Designing a minibinder against a type II secretion protein E domain

The target is a bacterial type II secretion system protein E domain-containing protein: MCIRDRFWEEDRKRFDQLINRSHGVIFVTGPTGSGKSTTLYACLNRIDSKQKNIMTVEDPIEYQLESISQMQVASKKGMTFVNALRHILRQDPDVIMIGEVRDEETASTAIQSSLTGHLVFSTLHTNDAAGAVSRLLDFNVEPYLVSSSLICVLAQRLLRRVCPNCKQPYKPTEHELRELGILDCSKDATFYMGAGCDRCFDTGYRGRTGIYELMTINEDIREMIYKKESAGAIKRKAIGSGMQTLRMDGARKALDGVTTIAEVLRVTQSDAM

The starting binder has 64 residues: RRRELRKLLTALAKEYNKDPEDFIYYNGGEYGNASDEEEDDFFDRFEDEDELYQAFLKYIEAVR

Predicted structure:
Amino acid sequence: MCIRDRFWEEDRKRFDQLINRSHGVIFVTGPTGSGKSTTLYACLNRIDSKQKNIMTVEDPIEYQLESISQMQVASKKGMTFVNALRHILRQDPDVIMIGEVRDEETASTAIQSSLTGHLVFSTLHTNDAAGAVSRLLDFNVEPYLVSSSLICVLAQRLLRRVCPNCKQPYKPTEHELRELGILDCSKDATFYMGAGCDRCFDTGYRGRTGIYELMTINEDIREMIYKKESAGAIKRKAIGSGMQTLRMDGARKALDGVTTIAEVLRVTQSDAM
Amino acid sequence: RRRELRKLLTALAKEYNKDPEDFIYYNGGEYGNASDEEEDDFFDRFEDEDELYQAFLKYIEAVR
Repeated sequence: MCIRDRFWEEDRKRFDQLINRSHGVIFVTGPTGSGKSTTLYACLNRIDSKQKNIMTVEDPIEYQLESISQMQVASKKGMTFVNALRHILRQDPDVIMIGEVRDEETASTAIQSSLTGHLVFSTLHTNDAAGAVSRLLDFNVEPYLVSSSLICVLAQRLLRRVCPNCKQPYKPTEHELRELGILDCSKDATFYMGAGCDRCFDTGYRGRTGIYELMTINEDIREMIYKKESAGAIKRKAIGSGMQTLRMDGARKALDGVTTIAEVLRVTQSDAM
Repeated sequence: RRRELRKLLTALAKEYNKDPEDFIYYNGGEYGNASDEEEDDFFDRFEDEDELYQAFLKYIEAVR
């Protein structure tokens, strides 16, 4: 199904509502270099710091944020993520951002703090949004704590943009269109690629654009988490409830001439089960 | 000089199968810098081709 015009705008509006919850945890997930820090900083800047005490622990601090108390990890001085988080909790924060969760102690502390009146943001390194649930369980966080605290997971990637200087039409193969699930809605679309030029170092690409997959934790998904259902089952349920996957969002950008089908296929995984 | 550095980056990125903009970003540049002035500022950080080459090898080692 082609859902060209409704994807990110609807998800953006939903996400804006979710970042204003009073408590719970929001994870942004993706590999290194996927733009997770940029997304988190944007979230913190959208929260009204005049009304809320916002505190972070990061390794390292990327840049200074106005009216936000940012702490940097200093392992040689005993300032680890978990130690900093415990210090932050004693200072009556409303919102906490933890640069990443990579161990059981940090995961458990973050999850438990989100249930006691804190809105927590952090990152994980999973391939898709549903994988974040499995990752938290791998950290030995109890399923009922995950199901009670998790507001949403935002998975993201960066795609290369077609170079505007050498952008040209091209006709994709039927196989490419089928792999993206857009064969039926692509008949009126013009696809583009970069021929390669001096401005793009002969790659045909210049600049980046984000793609997103927002998994909102509704009652059905919450129950599945509690029962320890697989990430695959959770993903299928989320798709059936309207979640747009990374590949679906990438396909939309290919249909819009922002990137190539090849780039979407390179960066994303098939949704076929 | 800048033209030569650009040609070197193009060749190195192709040889190592890497995207040149990832190297630029690793060294403090920006993705999709559009203006000639911004690109010139990036390449002005390197005194010569040897310096760019060594910076590229450092980048390759970091990302394996």

The site combines a loop, which carries the target's D198, R199, F201, D202 and T203, with strands that carry R160, R206, G207 and R208. The binder's R6, L9, T10, P20, I24 and F43 gather around F201, while its D19, E21, D22, D36 and E39 form salt bridges with the arginines. All structures and binding effects here are computed, and none is measured in a laboratory.

Each step alters the parent sequence, the best binder so far. Residues numbered up to 64 are the binder's unless stated otherwise; higher numbers are the target's.

Q: With R to M at position 1, is the binder predicted to bind more tightly than the starting design?

A: Yes, more tightly. Neither side chain at this loose end makes steady contact with the target. D36 gains a salt bridge with R206, but the contacts do not explain how the substitution brings that about. M1 enters the parent sequence.

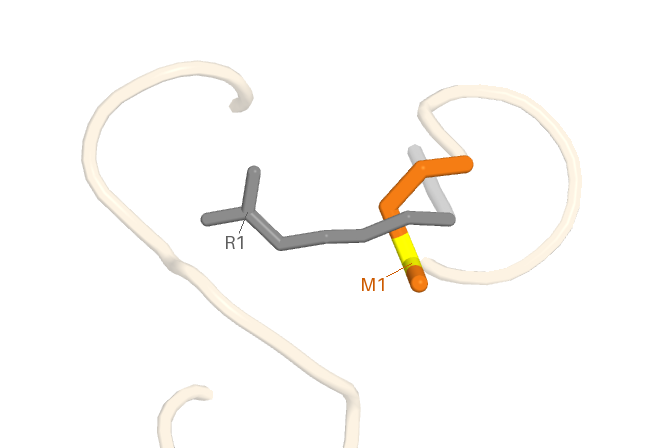
R to M at position 1, with no target residue near enough to draw; close-ups show old side chains in gray, new ones in orange and target residues in blue. Only one of the repeated predictions is pictured each time, with dashes for its possible hydrogen bonds; the discussion ignores those that don't recur across predictions.

Q: After E to L at position 21 and Y to F at position 31, how well does the binder bind?

A: Probably far less well, and no reliable bound structure emerges. E21, in helix 2, packs against R206, hydrogen-bonds to the G207 backbone and pairs with R208. Leucine cannot make those polar contacts. The loop residue Y31, which rests on R208, loses only its hydroxyl, so position 21 is the likelier cause. We keep the parent sequence.

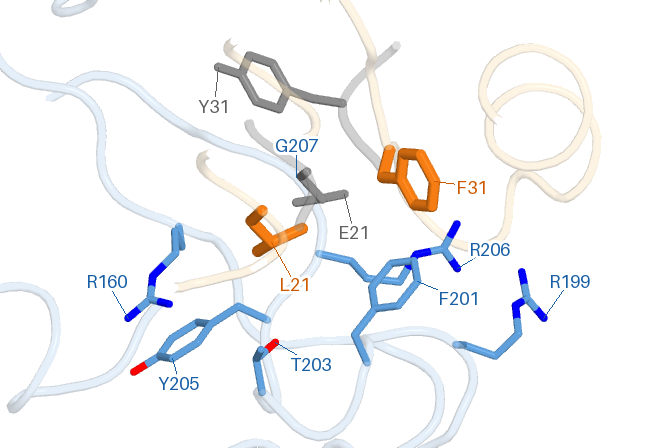
E to L at position 21 and Y to F at position 31, with target residues including R206 and G207.

Q: Do G to A at position 32 and E to K at position 39 improve or worsen binding?

A: They worsen predicted binding greatly, leaving the binder's placement uncertain. In the parent sequence, which stays, the backbone of loop residue G32 hydrogen-bonds to R206, and E39 in helix 3 forms a salt bridge with that arginine. Lysine may be repelled there, though we cannot separate its effect from alanine's.

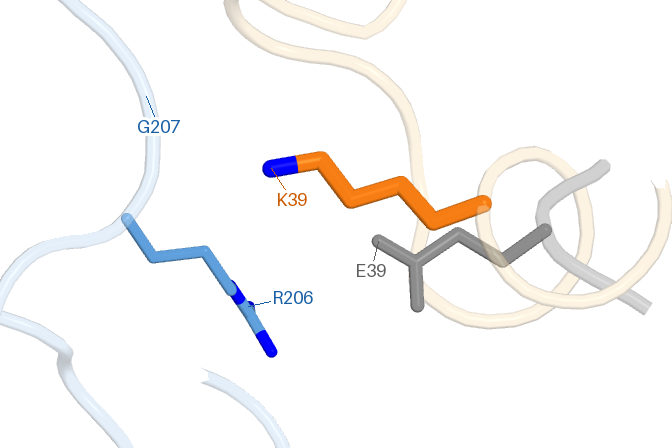
E to K at position 39, with target R206 and G207.

Q: What is your verdict on G to N at position 28: a help, a hindrance, or neither?

A: A predicted hindrance, so it is dropped. This helix 2 position makes no steady target contact either way, yet the interface shifts. Y31 leaves R208 for the target's G33, the binder's N33 meets G207, and R6 approaches the like-charged R206. The cost may come from that rearrangement.

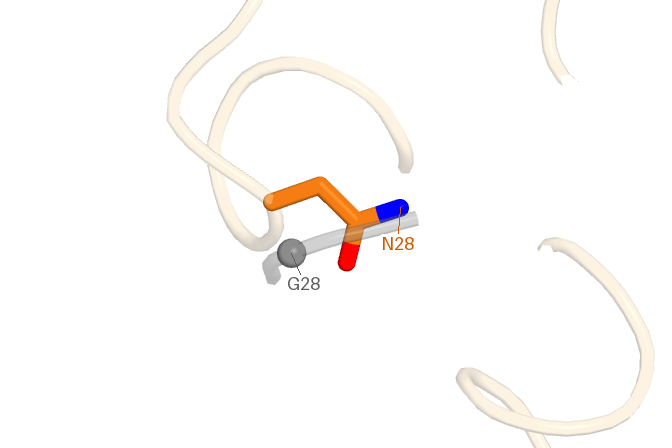
G to N at position 28, with no target residue near enough to draw.

Q: Say we introduce R to F at position 6 and T to W at position 10. Gain, loss, or no real change?

A: A large predicted loss, with no trustworthy model of the complex. Both helix 1 residues lie against F201. R6 also hydrogen-bonds to the backbones of D198 and R199, and T10 touches D202. Phenylalanine's side chain cannot supply those hydrogen bonds, and tryptophan may crowd the loop. Neither is kept.

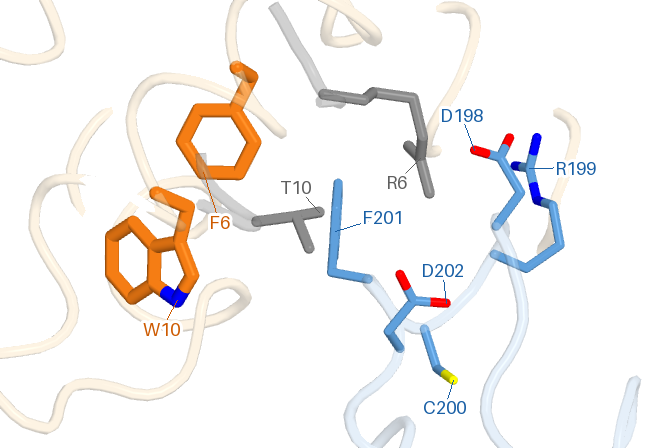
R to F at position 6 and T to W at position 10, with target D198 through D202.

Q: Does D to W at position 19 damage the interface?

A: Yes, binding likely suffers badly. D19, in the loop before helix 2, forms salt bridges with R160 and R208. Tryptophan lies against those arginines as well as T203 and Y205, but broader packing apparently cannot replace the negative charge. D19 stays.

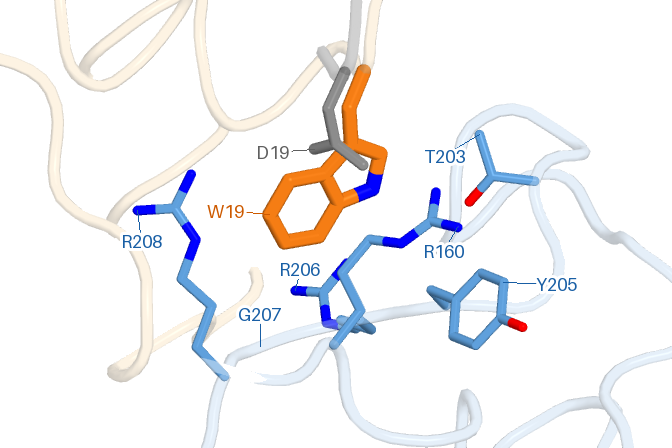
D to W at position 19, with target R160, T203, Y205 and R208 among those drawn.

Q: With R to K at position 6 and E to D at position 21, is binding tighter than for the parent sequence?

A: No, it is predicted to be much weaker, and the binder finds no convincing position. Charges are preserved, so geometry may matter. Lysine lacks the guanidinium group that suits backbone bonding at D198 and R199, and the shorter aspartate may fail to span R206, G207 and R208. The pair is discarded.

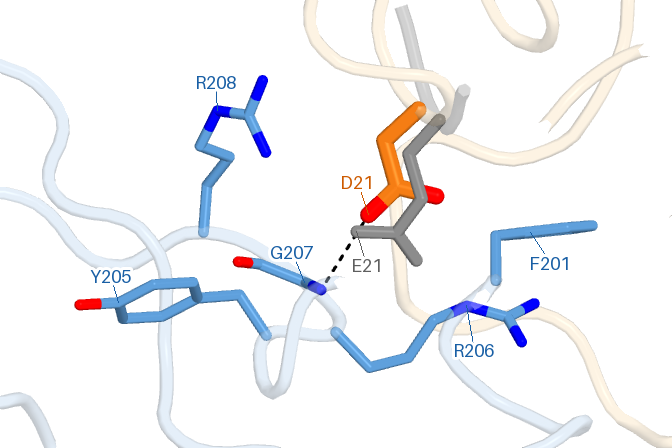
E to D at position 21, with target F201 and Y205 through R208.

Q: How well does it bind after N to L at position 27, E to K at position 30 and G to Y at position 32?

A: Probably better than before. Position 27 in helix 2 and position 30 in the following loop have no steady target contact, before or after. Y32 trades glycine's backbone bond to R206 for packing against R208, which Y31 leaves. Meanwhile R6 and D36 pack against R199, and E39 against F201. An aromatic ring suits an arginine's flat face, making Y32 a plausible contributor, but it is not tested alone. All three join the parent sequence.

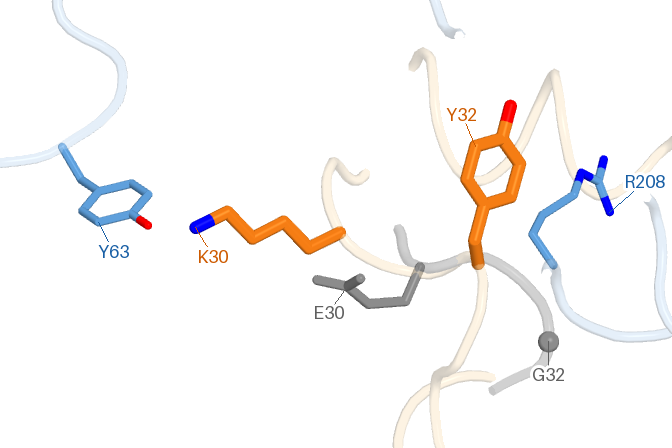
G to Y at position 32 and E to K at position 30, with the old binder laid onto the new pose and the target's Y63 and R208 drawn.

Q: Is binding improved or worsened by E to D at position 21 with F to M at position 43?

A: Sharply worsened, the prediction says, and the bound arrangement becomes doubtful. Aspartate again shortens the reach toward G207 and R208, while methionine removes a helix 3 ring that packs against F201. Either could be responsible, and neither is carried forward.

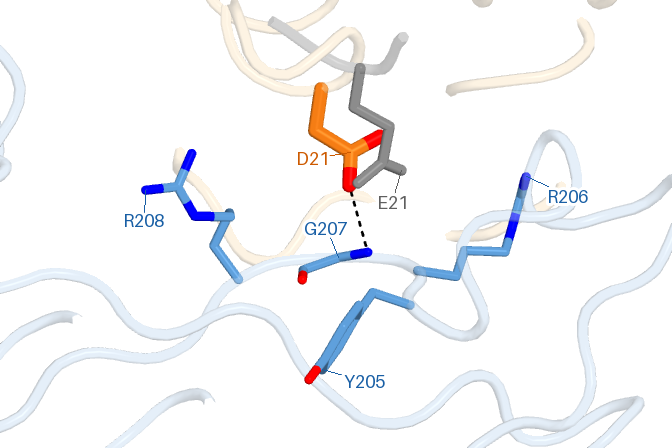
E to D at position 21, with target Y205 through R208.

Q: Take L to E at position 9, E to Y at position 21 and D to A at position 36. Help, hindrance, or neither?

A: A severe predicted hindrance, with no dependable docked structure. Position 9 in helix 1 now brings a charge to the hydrophobic F201. Position 21 loses the carboxylate that pairs with R208, and position 36 in helix 3 loses the one serving R199 and R206. Any of these could hurt, and the parent sequence stands.

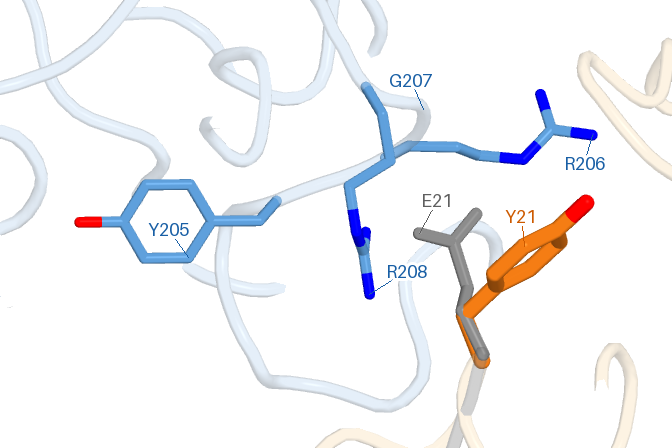
E to Y at position 21, with the variant laid onto the earlier design's pose and target Y205 through R208 drawn.

Q: Suppose we make A to L at position 34 and E to I at position 39. Gain, loss, or no real change?

A: A predicted gain, and both are kept. In the loop, A34 only grazes R206, whereas L34 hydrogen-bonds to it through the backbone. I39 packs against R206, giving up glutamate's salt bridges with R199 and R206 and its contact with F201. Y32 also reaches L158, while R6 loses its bond and packing with R199. Credit cannot be divided, but position 39 evidently need not be acidic.

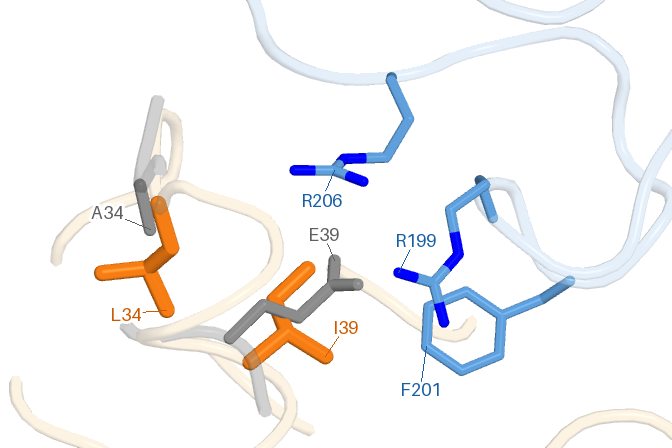
E to I at position 39 and A to L at position 34, with target R199, F201 and R206.

Q: Is the interface harmed by D to I at position 19?

A: Yes, binding likely suffers greatly, so aspartate remains. Isoleucine merely packs against R160. The salt bridges from position 19 vanish, as does the one between E21 and R208. Together with the tryptophan result, this suggests that the spot needs negative charge.

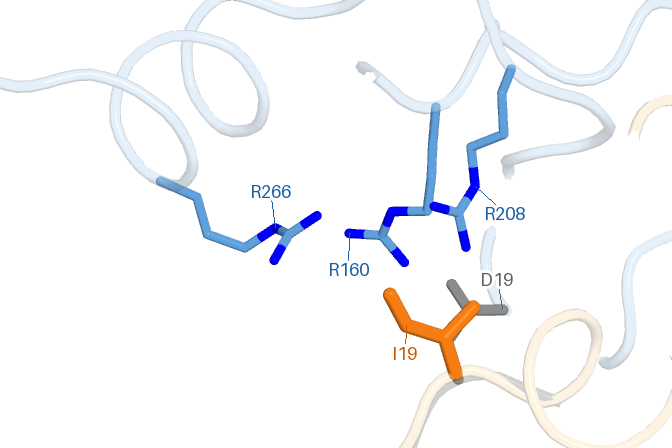
D to I at position 19, with target R160, R208 and R266.

Q: With Y to G at position 32, N to D at position 33 and L to M at position 34, does binding tighten?

A: No, it is computed to be far weaker. Glycine gives up the packing against L158 and R208, although Y25 now touches R208. N33 hydrogen-bonds to the R208 backbone, but D33 only brushes G207 and R208, perhaps because aspartate lacks asparagine's side-chain donor. M34 retains the backbone bond to R206, so positions 32 and 33 are the likelier causes. The parent sequence is unchanged.

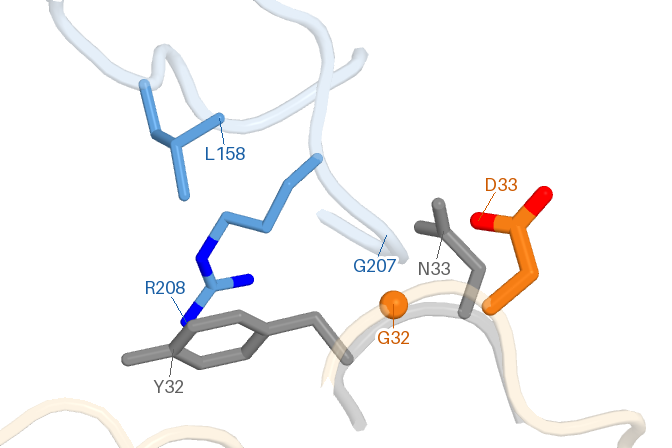
Y to G at position 32 and N to D at position 33, with target L158, G207 and R208.

Q: After L to I at position 9, T to K at position 10 and E to S at position 21, how does it fare?

A: Binding is probably much poorer, and the model cannot place the binder with confidence. Serine is short and neutral, whereas E21 now pairs with R206 as well as R208. Isoleucine and lysine may also disturb the fit around F201. We retain none of them.

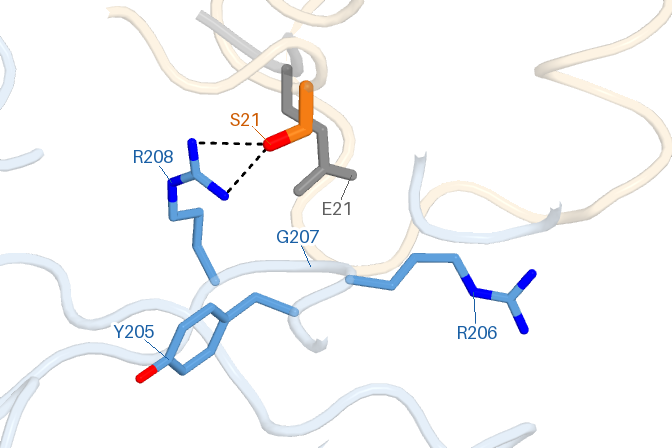
E to S at position 21, with target Y205 through R208.

Q: Does L to E at position 34 improve or worsen binding?

A: It worsens it in the prediction, and L34 stays. The backbone hydrogen bond to R206 survives, so the contacts offer no explanation.

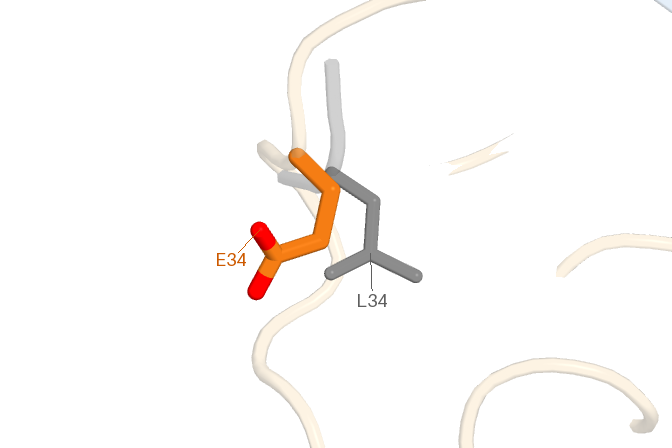
L to E at position 34, with no target residue near enough to draw.

The best design overall carries M1, L27, K30, Y32, L34 and I39. It is predicted to bind far better than the start, with a confidently modelled interface: MRRELRKLLTALAKEYNKDPEDFIYYLGGKYYNLSDEEIDDFFDRFEDEDELYQAFLKYIEAVR

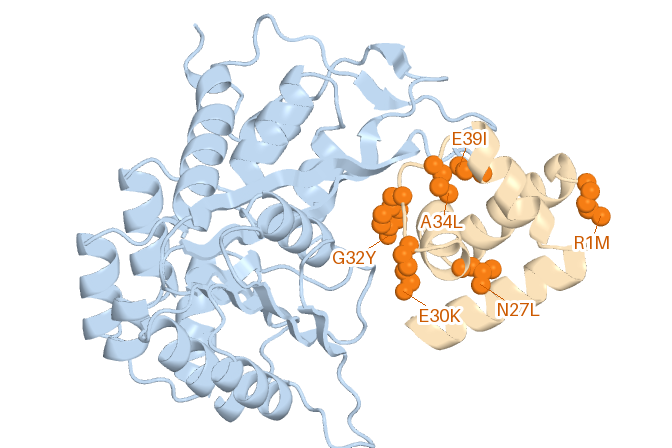
The final complex, with the target pale blue, the binder pale orange and side chains that differ from the start as orange spheres.

What does this target want? The predictions favor acidic side chains facing its arginines. The clearest case is D19, between R160 and R208, supported by D22 at R208 and D36 at R199 and R206. E21 also looks central: every variant replacing it, even with aspartate, fares far worse, although each carries other substitutions too.

Around F201, the predictions favor keeping L9, P20, I24 and F43 as nonpolar packing, with a small T10, R6 bonding to the D198 backbone and K14 pairing with D202. Along the strands, they favor an aromatic Y32 against L158 and R208, the N33 amide at the R208 backbone, and hydrophobic L34 and I39 near R206, though most of that evidence comes from combined substitutions.

They argue against hydrophobic replacements for D19, asparagine at position 28 and glutamate at position 34, and less directly against lysine at position 39 or added bulk and charge beside F201.